Mutating a minibinder against an antibiotic biosynthesis monooxygenase

The surface this binder covers runs along a helical stretch of the target, through a proline-containing loop and onto neighbouring strands. The target is an antibiotic biosynthesis monooxygenase from Nitrososphaerota, and the binder is a 67-residue miniprotein that lays two helices against it. All structures and binding effects described here are inferred by computation, not observed in experiments.

Target sequence: MFVAIVEIVLKDEKKDDFKTWITDSNKTLSKFDGFVSRRLLESRDGGNRIMVEFKDMESFQKMHSSPEHSKFASEIGQFMAQPPQRNFFQVVAE

Starting binder: SQEEILIISDKLENLIFKIYFEMRDYYEKKIKDKKLKKKKEEAIQKFFAILMPLKSIFVQKLLKALQ

The predicted pose of the binder on its target:
């Protein structure tokens, strides 16, 4: 299992619109081979993370280099106050 | 390797986001005319919408060359 965690800072007035955007874009993203999940997380402090899980790095890379991802990546910035930060992980225990 | 291409893809995407946010922040601070501000925002969004697909094309070429 391969995990990407995206740290994001949302504009306050865009938070509800972003929840809708994530739900809608997940419909397309979930069709990629190797997709496991993408979830928008909210901390008790109100901060947000996106947790993305794929079967392996190759399936994630295929999605990440796709035209569909490029479209979503070009849209997502309008919801954010700051650039997103991504960190990549291999699942080593369950 | 796949891992090296992922690192390159991630770095390119980060640079594109950095450019987008720096341009947006500059115009939000400097431009007071609402009509001009909106025109600049639309141009920046169009620029961003061009750069992301170009990154994806480049990454796909690297993946193909790996084969």
């Amino acid at each position: 299992m391969f995990v990407a965690i995206v740290e994001i800072v949302l504009k306050d007035e865009k938070k509800d619109d972003f929840k809708t955007w994530i739900t809608d874009s997940n419909k397309t993203l979930s069709k990629f081979d190797g997709f496991v999940s993408r979830r928008l997380l909210e901390s008790r402090d109100g901060g947000n993370r996106i947790m993305v899980e794929f079967k392996d790095m190759e399936s994630f890379q295929k999605m990440h280099s796709s035209p569909e991802h490029s479209k979503f990546a070009s849209e997502i910035g309008q919801f954010m106050a700051q650039p997103p930060q991504r960190n990549f992980f291999q699942v080593v225990a369950e | 390797s796949q891992e090296e291409i992922l690192i390159i893809s991630d770095k390119l995407e980060n640079l594109i986001f950095k450019i987008y946010f720096e341009m947006r922040d500059y115009y939000e601070k400097k431009i007071k005319d609402k009509k001009l501000k909106k025109k600049k925002e639309e141009a920046i969004q169009k620029f961003f919408a061009i750069l992301m697909p170009l990154k994806s094309i480049f990454v796909q070429k690297l993946l193909k060359a790996l084969q």

Each variant is made from, and compared with, the incumbent, meaning the best design so far. Mutations are always in the binder, and residues of the target are marked as such.

1. Q: What do p.Gln2Leu, p.Asn14Asp and p.Phe17Gln do to the starting design? A: They are predicted to be tolerated, without benefit, so the incumbent stays. All lie in the first helix. Leu2 packs more closely on target Met57, Glu58 and Gln61. Asp14 loses a hydrogen bond to target Arg86, while Gln17 gains one but gives up packing on target Ile76. Gains and losses may cancel.

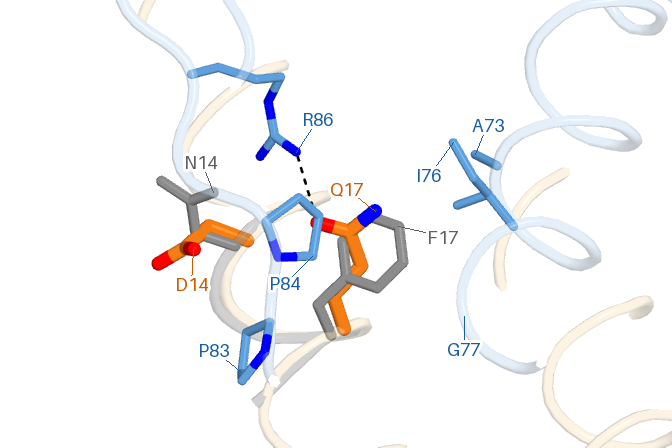
Mutations p.Phe17Gln and p.Asn14Asp, with old side chains in gray, new ones in orange and target residues, including Ile76, Pro84 and Arg86, in blue. In every panel, a dashed line is a polar contact in that particular model; some don't hold up in repeat predictions, and the text doesn't count them.

2. Q: How does the binder fare with p.Leu6Phe, p.Pro53Lys and p.Ser56Thr? A: It is predicted to bind better and becomes the incumbent. Phe6 meets the same residues as leucine did, target Phe2, Met57, Phe60, Gln61 and Phe88, and its ring may fill this largely aromatic patch more fully. In the second helix, Lys53 only grazes target Ser70, where proline packed. Thr56 rests on target Ser66, leaving serine's contacts with target Ser65 and Ser70. Removing proline could also steady the helix, so the credit cannot be assigned.

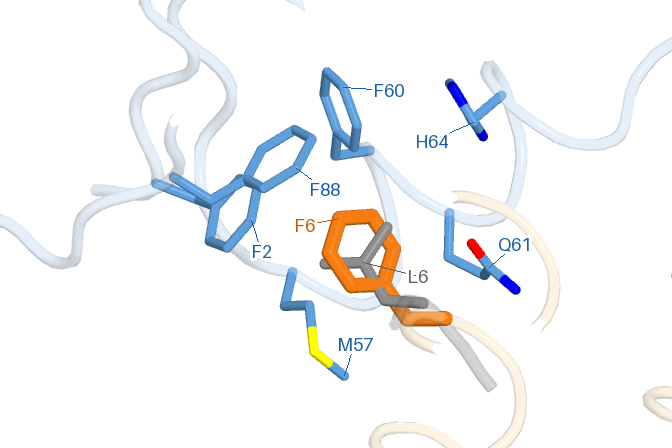
Mutation p.Leu6Phe among target Phe2, Met57, Phe60 and Phe88.

3. Q: What follows from p.Gln2Ile, p.Asn14Asp and p.Met52Leu? A: Predicted binding is about the same, and none is kept. Ile2 lies against target Glu58 as glutamine did, and Asp14 again forfeits the hydrogen bond to target Arg86. Leu52 keeps methionine's packing on target Ala73 and Ser74 but leaves target Ser70. A neutral total need not mean that each mutation is neutral.

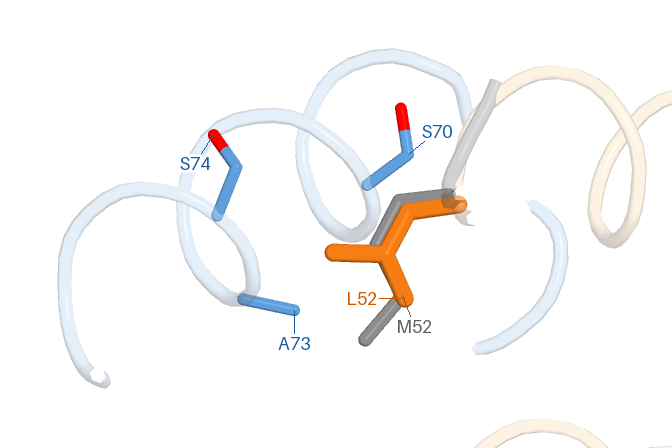
Mutation p.Met52Leu beside target Ser70, Ala73 and Ser74.

4. Q: What is the effect of p.Phe21Asp alone? A: It is predicted to weaken binding and is dropped. From the first helix, Phe21 covers the target loop from Met80 to Pro83, whereas aspartate reaches only target Pro83. A short, charged side chain probably cannot replace the ring's broad nonpolar face.

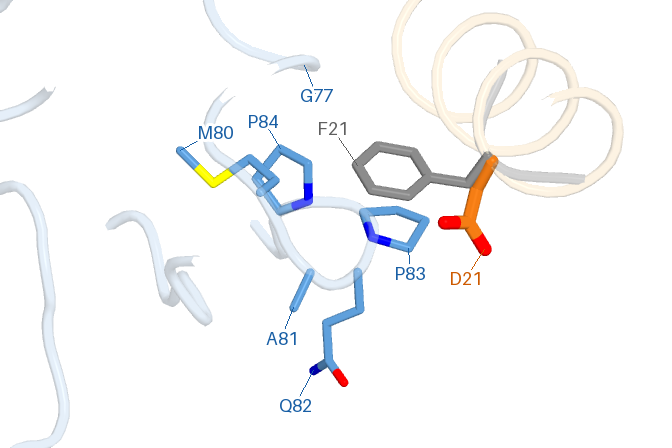
Mutation p.Phe21Asp at target Met80, Ala81, Gln82 and Pro83.

5. Q: What happens with p.Glu13Phe and p.Lys55Tyr? A: The modelled interaction gets stronger, and both are carried forward. Glu13 had a salt bridge to target Arg86 and a hydrogen bond to target His69; Phe13 instead packs against both, along with target His64 and Ala73. Tyr55 leans on and hydrogen-bonds to target His64, which lysine hardly reached. Aromatic rings seem to suit these histidines well enough to outweigh the lost polar contacts, though neither mutation is tested alone.

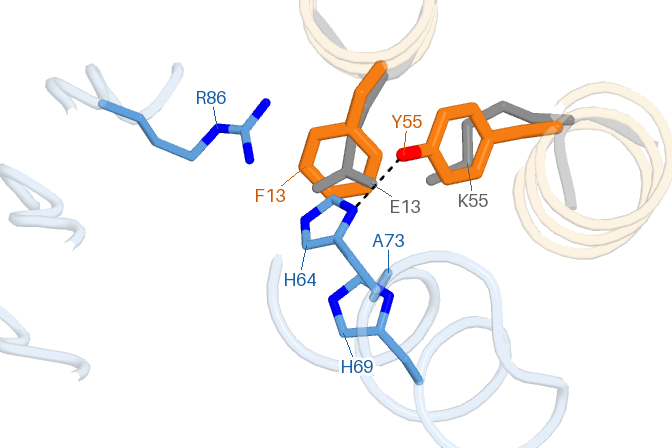
Mutations p.Glu13Phe and p.Lys55Tyr with target His64, His69, Ala73 and Arg86.

6. Q: How do p.Glu3Ser and p.Arg24Lys compare with the incumbent? A: The modelled interaction is essentially unchanged, and the incumbent stands. Position 3 only brushes target Met57 either way. Lys24 remains near the like charge of target Lys11 and lacks arginine's hydrogen bonds to the backbone of target Gly77 and Met80, suggesting that those bonds are dispensable.

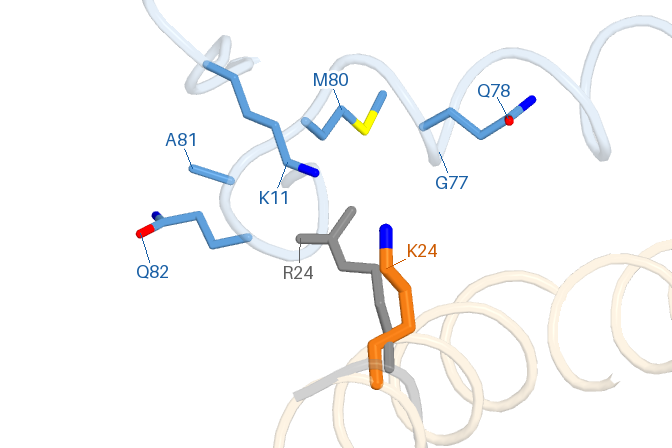
Mutation p.Arg24Lys near target Lys11, Gly77 and Met80.

7. Q: What comes of p.Arg24Phe, p.Met52Tyr and p.Leu63Ser? A: The variant is predicted to bind far worse and is discarded. Phe24 loses arginine's bonds to the target backbone, Ser63 loses leucine's packing on target Gln61, and neither finds a steady partner. Tyr52 reaches target His64 and His69 with new hydrogen bonds, while binder Phe13 loses target His69. The bulky tyrosine may intrude on an occupied site, but any of the three could contribute.

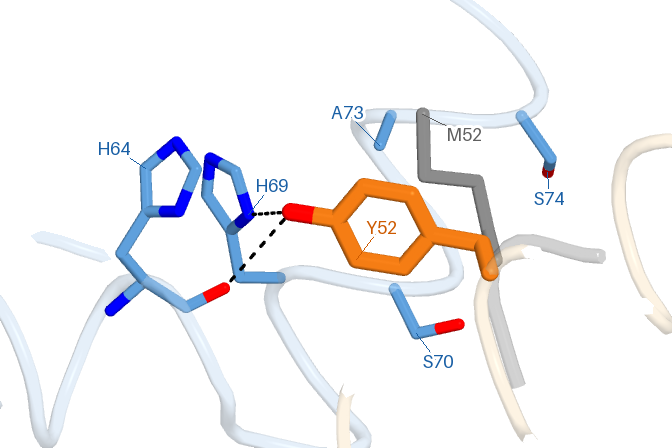
Mutation p.Met52Tyr with target His64, His69, Ser70 and Ala73.

8. Q: Where do p.Gln2Arg, p.Phe13Gln and p.Arg24Ser leave the design? A: They are predicted to be severely damaging and are not kept. Arg2 reproduces glutamine's contacts, while Ser24 loses hold of the target. Gln13 hydrogen-bonds to target His64 and Arg86 but lacks the ring's packing on target His64, His69 and Ala73, and binder Tyr55 stops packing on target His64. The loss of this aromatic cluster is a plausible cause.

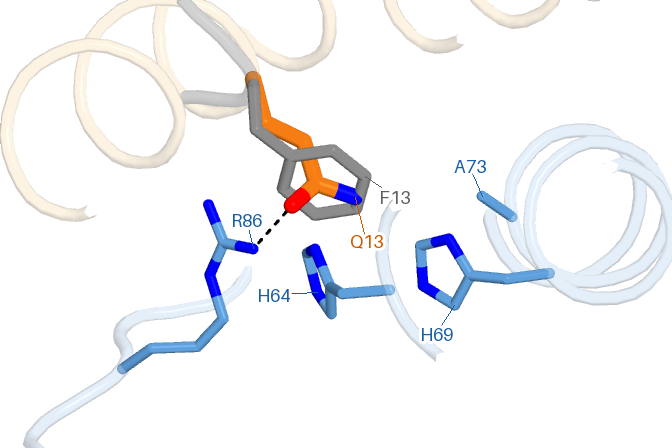
Mutation p.Phe13Gln among target His64, His69, Ala73 and Arg86.

9. Q: What if p.Phe13Gln comes with p.Glu3Ile and p.Ala49Ser? A: The modelled interaction gets weaker, so the incumbent remains. Ile3 gains packing on target Met57, and Ser49, like alanine, merely skims target Ser74. Gln13 again exchanges packing for hydrogen bonds. Two setbacks sharing this mutation point toward a need for the ring, without isolating it.

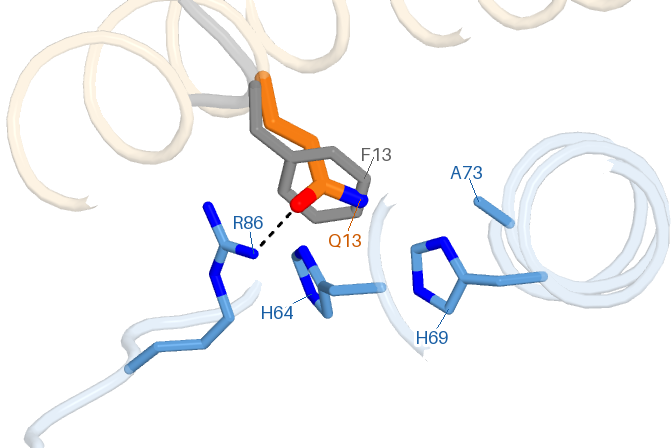
Mutation p.Phe13Gln in this variant, facing target His64, His69, Ala73 and Arg86.

10. Q: What results from p.Gln2Tyr, p.Asp10Phe and p.Arg24Met? A: The set is predicted to be tolerated but brings no gain and is left behind. Phe10 gives up a salt bridge to target Arg86 for wider packing, on target Phe60, His64, Arg86 and Phe88. Tyr2 loses a hydrogen bond to target Gln61, and Met24 makes no lasting contact. The added packing may offset these polar losses.

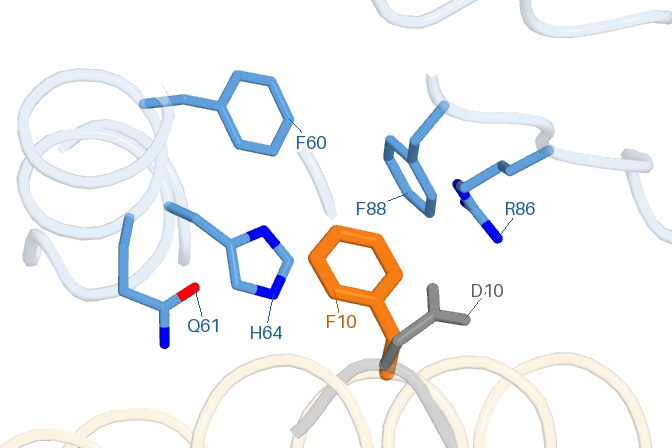
Mutation p.Asp10Phe beside target Phe60, His64, Arg86 and Phe88.

11. Q: How does the design respond to p.Phe6Val, p.Phe21Gln and p.Thr56His? A: It is predicted to bind much worse, and the incumbent is retained. The variant cannot be placed reliably on the target, so its contacts are unknown. In the incumbent, Phe6 occupies the aromatic patch, Phe21 covers the loop and Thr56 touches target Ser65 and Ser66. Losing both rings may loosen both ends of the first helix.

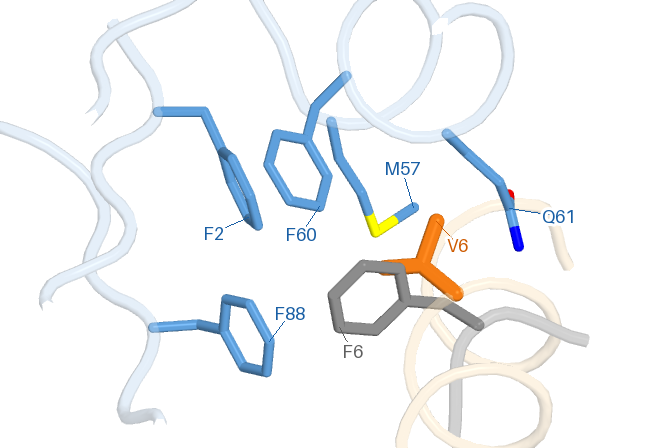
Mutation p.Phe6Val, with the variant laid onto the earlier design's pose, near target Phe2, Met57, Phe60 and Phe88.

12. Q: What does p.Met52Leu do by itself? A: It is predicted to strengthen binding and joins the incumbent. Leu52 still packs on target Ala73 and Ser74, although a backbone hydrogen bond to target Ser70 disappears. Binder Phe17 now reaches target Ala73, and binder Arg24 bonds to the backbone of target Ala81. Less flexible than methionine, leucine may fit these small residues more neatly. In variant 3, the accompanying mutations or the different background may have hidden this benefit.

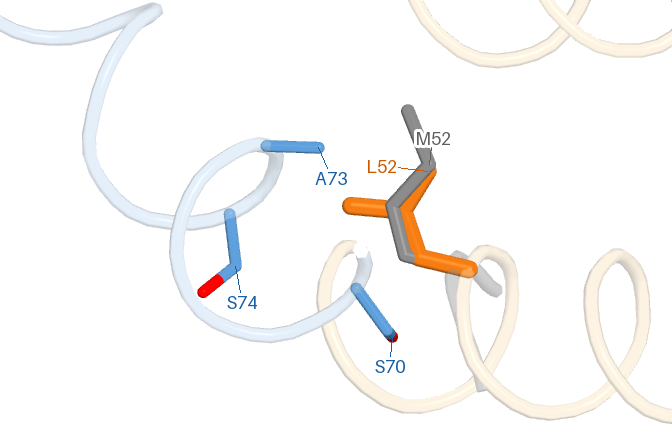
Mutation p.Met52Leu against target Ser70, Ala73 and Ser74.

13. Q: What about p.Gln2Tyr with p.Lys53His? A: The pair is predicted to be damaging and is set aside. Tyr2 keeps contact with target Glu58 but loses target Met57 and the hydrogen bond to target Gln61. His53, like lysine, scarcely meets target Ser70. Since Tyr2 was part of a tolerated set in variant 10, the contacts do not settle the cause.

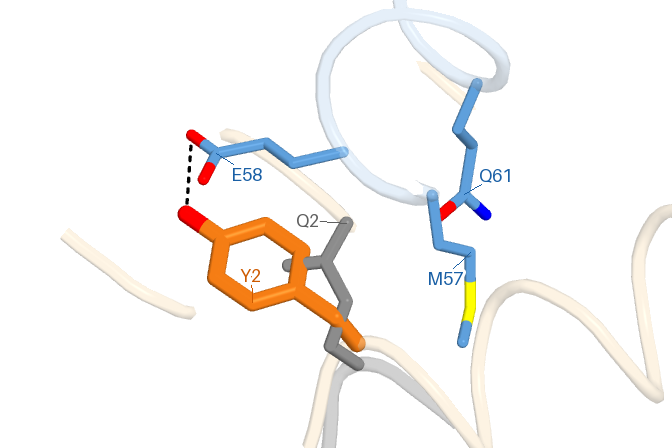
Mutation p.Gln2Tyr near target Met57, Glu58 and Gln61.

14. Q: How do p.Ile44Val, p.Ala49Thr and p.Leu66Ala affect the design? A: They are predicted to be advantageous, and this variant becomes the incumbent. All sit in the second helix. Positions 44 and 66 have no stable contact with the target before or after, position 49 still only grazes target Ser74, and binder Gln2 loses its hydrogen bond to target Gln61. The contacts do not explain the gain.

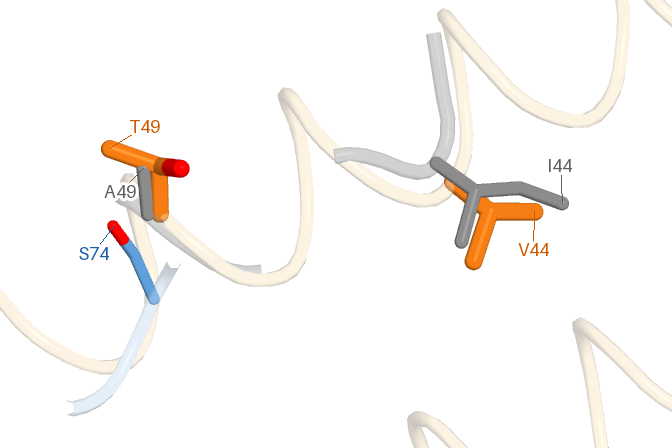
Mutations p.Ala49Thr and p.Ile44Val, shown with target Ser74.

15. Q: What is the outcome of p.Glu3Val, p.Phe21Gln and p.Arg24Asp? A: The modelled interaction gets much weaker, and none is adopted. Val3 gains packing on target Met57. Gln21 still touches target Gln82 and Pro83, but replaces packing on target Met80 with a hydrogen bond to its backbone. Asp24 loses arginine's backbone partners and hardly reaches target Lys11, despite the opposite charge. Because other variants tolerate losing Arg24, the missing ring is a likely contributor, though aspartate may add its own cost.

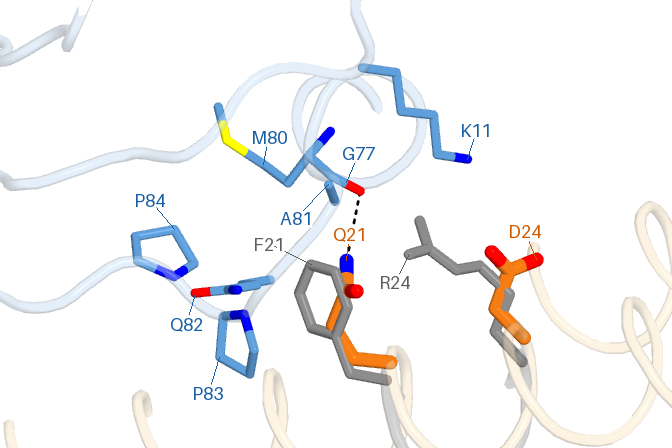
Mutations p.Phe21Gln and p.Arg24Asp with target Lys11, Gly77, Met80, Gln82 and Pro83.

16. Q: How does p.Phe21Arg fare alone? A: It is predicted to weaken binding greatly and is rejected. Phenylalanine lay across target Met80, Gln82 and Pro83, whereas with arginine no dependable bound arrangement emerges. Together with variant 4, this suggests that the loop favors a nonpolar ring over either charge.

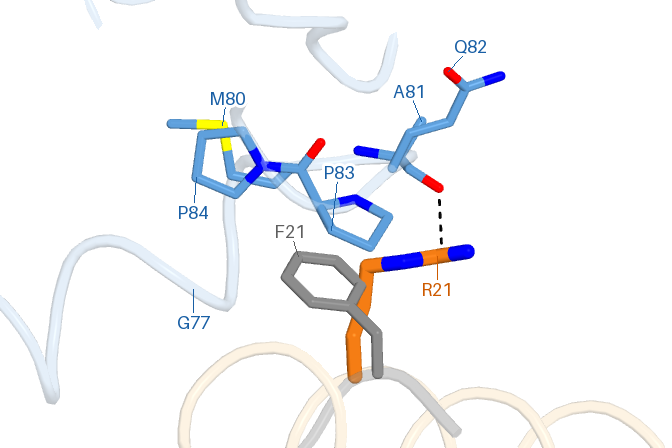
Mutation p.Phe21Arg at target Met80, Gln82 and Pro83.

17. Q: What do p.Asp10Glu, p.Phe17Asp and p.Leu52Ser do together? A: The variant is predicted to bind far worse, leaving the incumbent in place. Its position on the target is too uncertain to read contacts from. Previously, Asp10 paired with target Arg86, Phe17 packed on target Ala73, Ile76 and Pro84, and Leu52 covered target Ala73 and Ser74. Small polar replacements at 17 and 52 probably strip the hydrophobic middle of the interface.

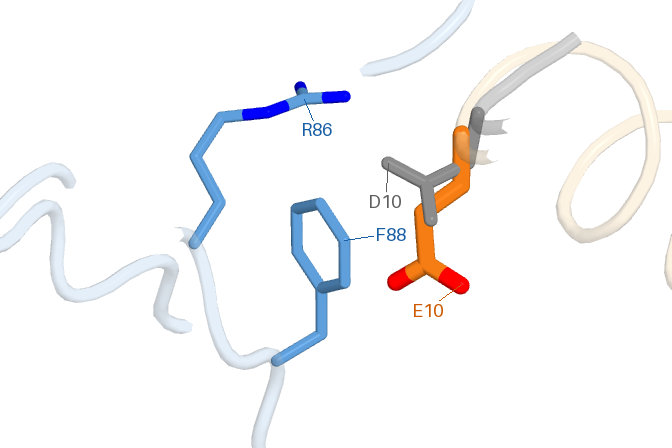
Mutation p.Asp10Glu, with the variant laid onto the earlier design's pose, beside target Arg86 and Phe88.

The best design overall is variant 14, which has a confidently modelled interface and is predicted to bind far better than the start. It carries p.Leu6Phe, p.Glu13Phe, p.Ile44Val, p.Ala49Thr, p.Met52Leu, p.Pro53Lys, p.Lys55Tyr, p.Ser56Thr and p.Leu66Ala.

Final binder: SQEEIFIISDKLFNLIFKIYFEMRDYYEKKIKDKKLKKKKEEAVQKFFTILLKLYTIFVQKLLKAAQ

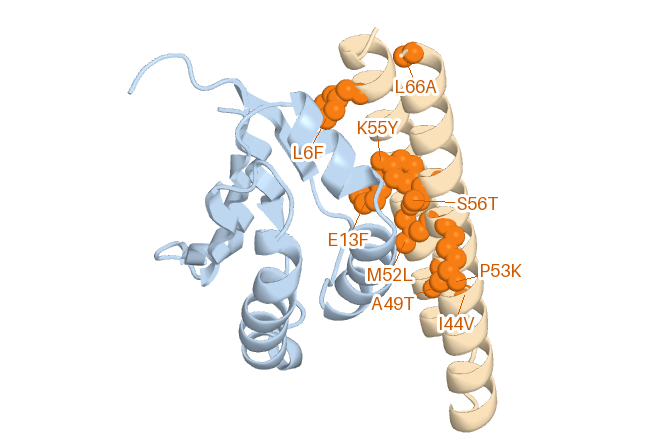
The final complex, with the target in pale blue, the binder in pale orange and side chains that differ from the start as orange spheres.

Against this target, the predictions favor a row of aromatic side chains along the binder's first helix: Phe6 in the patch around target Phe60 and Phe88, Phe13 against target His64 and His69, Phe17 on target Ile76 and Pro84, and Phe21 over the target loop. The evidence is most direct for Phe21. On the second helix, they favor leucine at 52 against target Ala73 and Ser74, and tyrosine at 55, introduced together with Phe13, against target His64. Binder Asp10, Asn14 and Arg24 supply polar contacts, but each is replaced in some variant without a net predicted loss.

The predictions argue against charged or polar residues at 21 and, from combined mutations only, against glutamine at 13, valine at 6, aspartate at 17, and tyrosine or serine at 52. At positions 13 and 21 especially, they favor keeping broad nonpolar packing over trading it for new hydrogen bonds.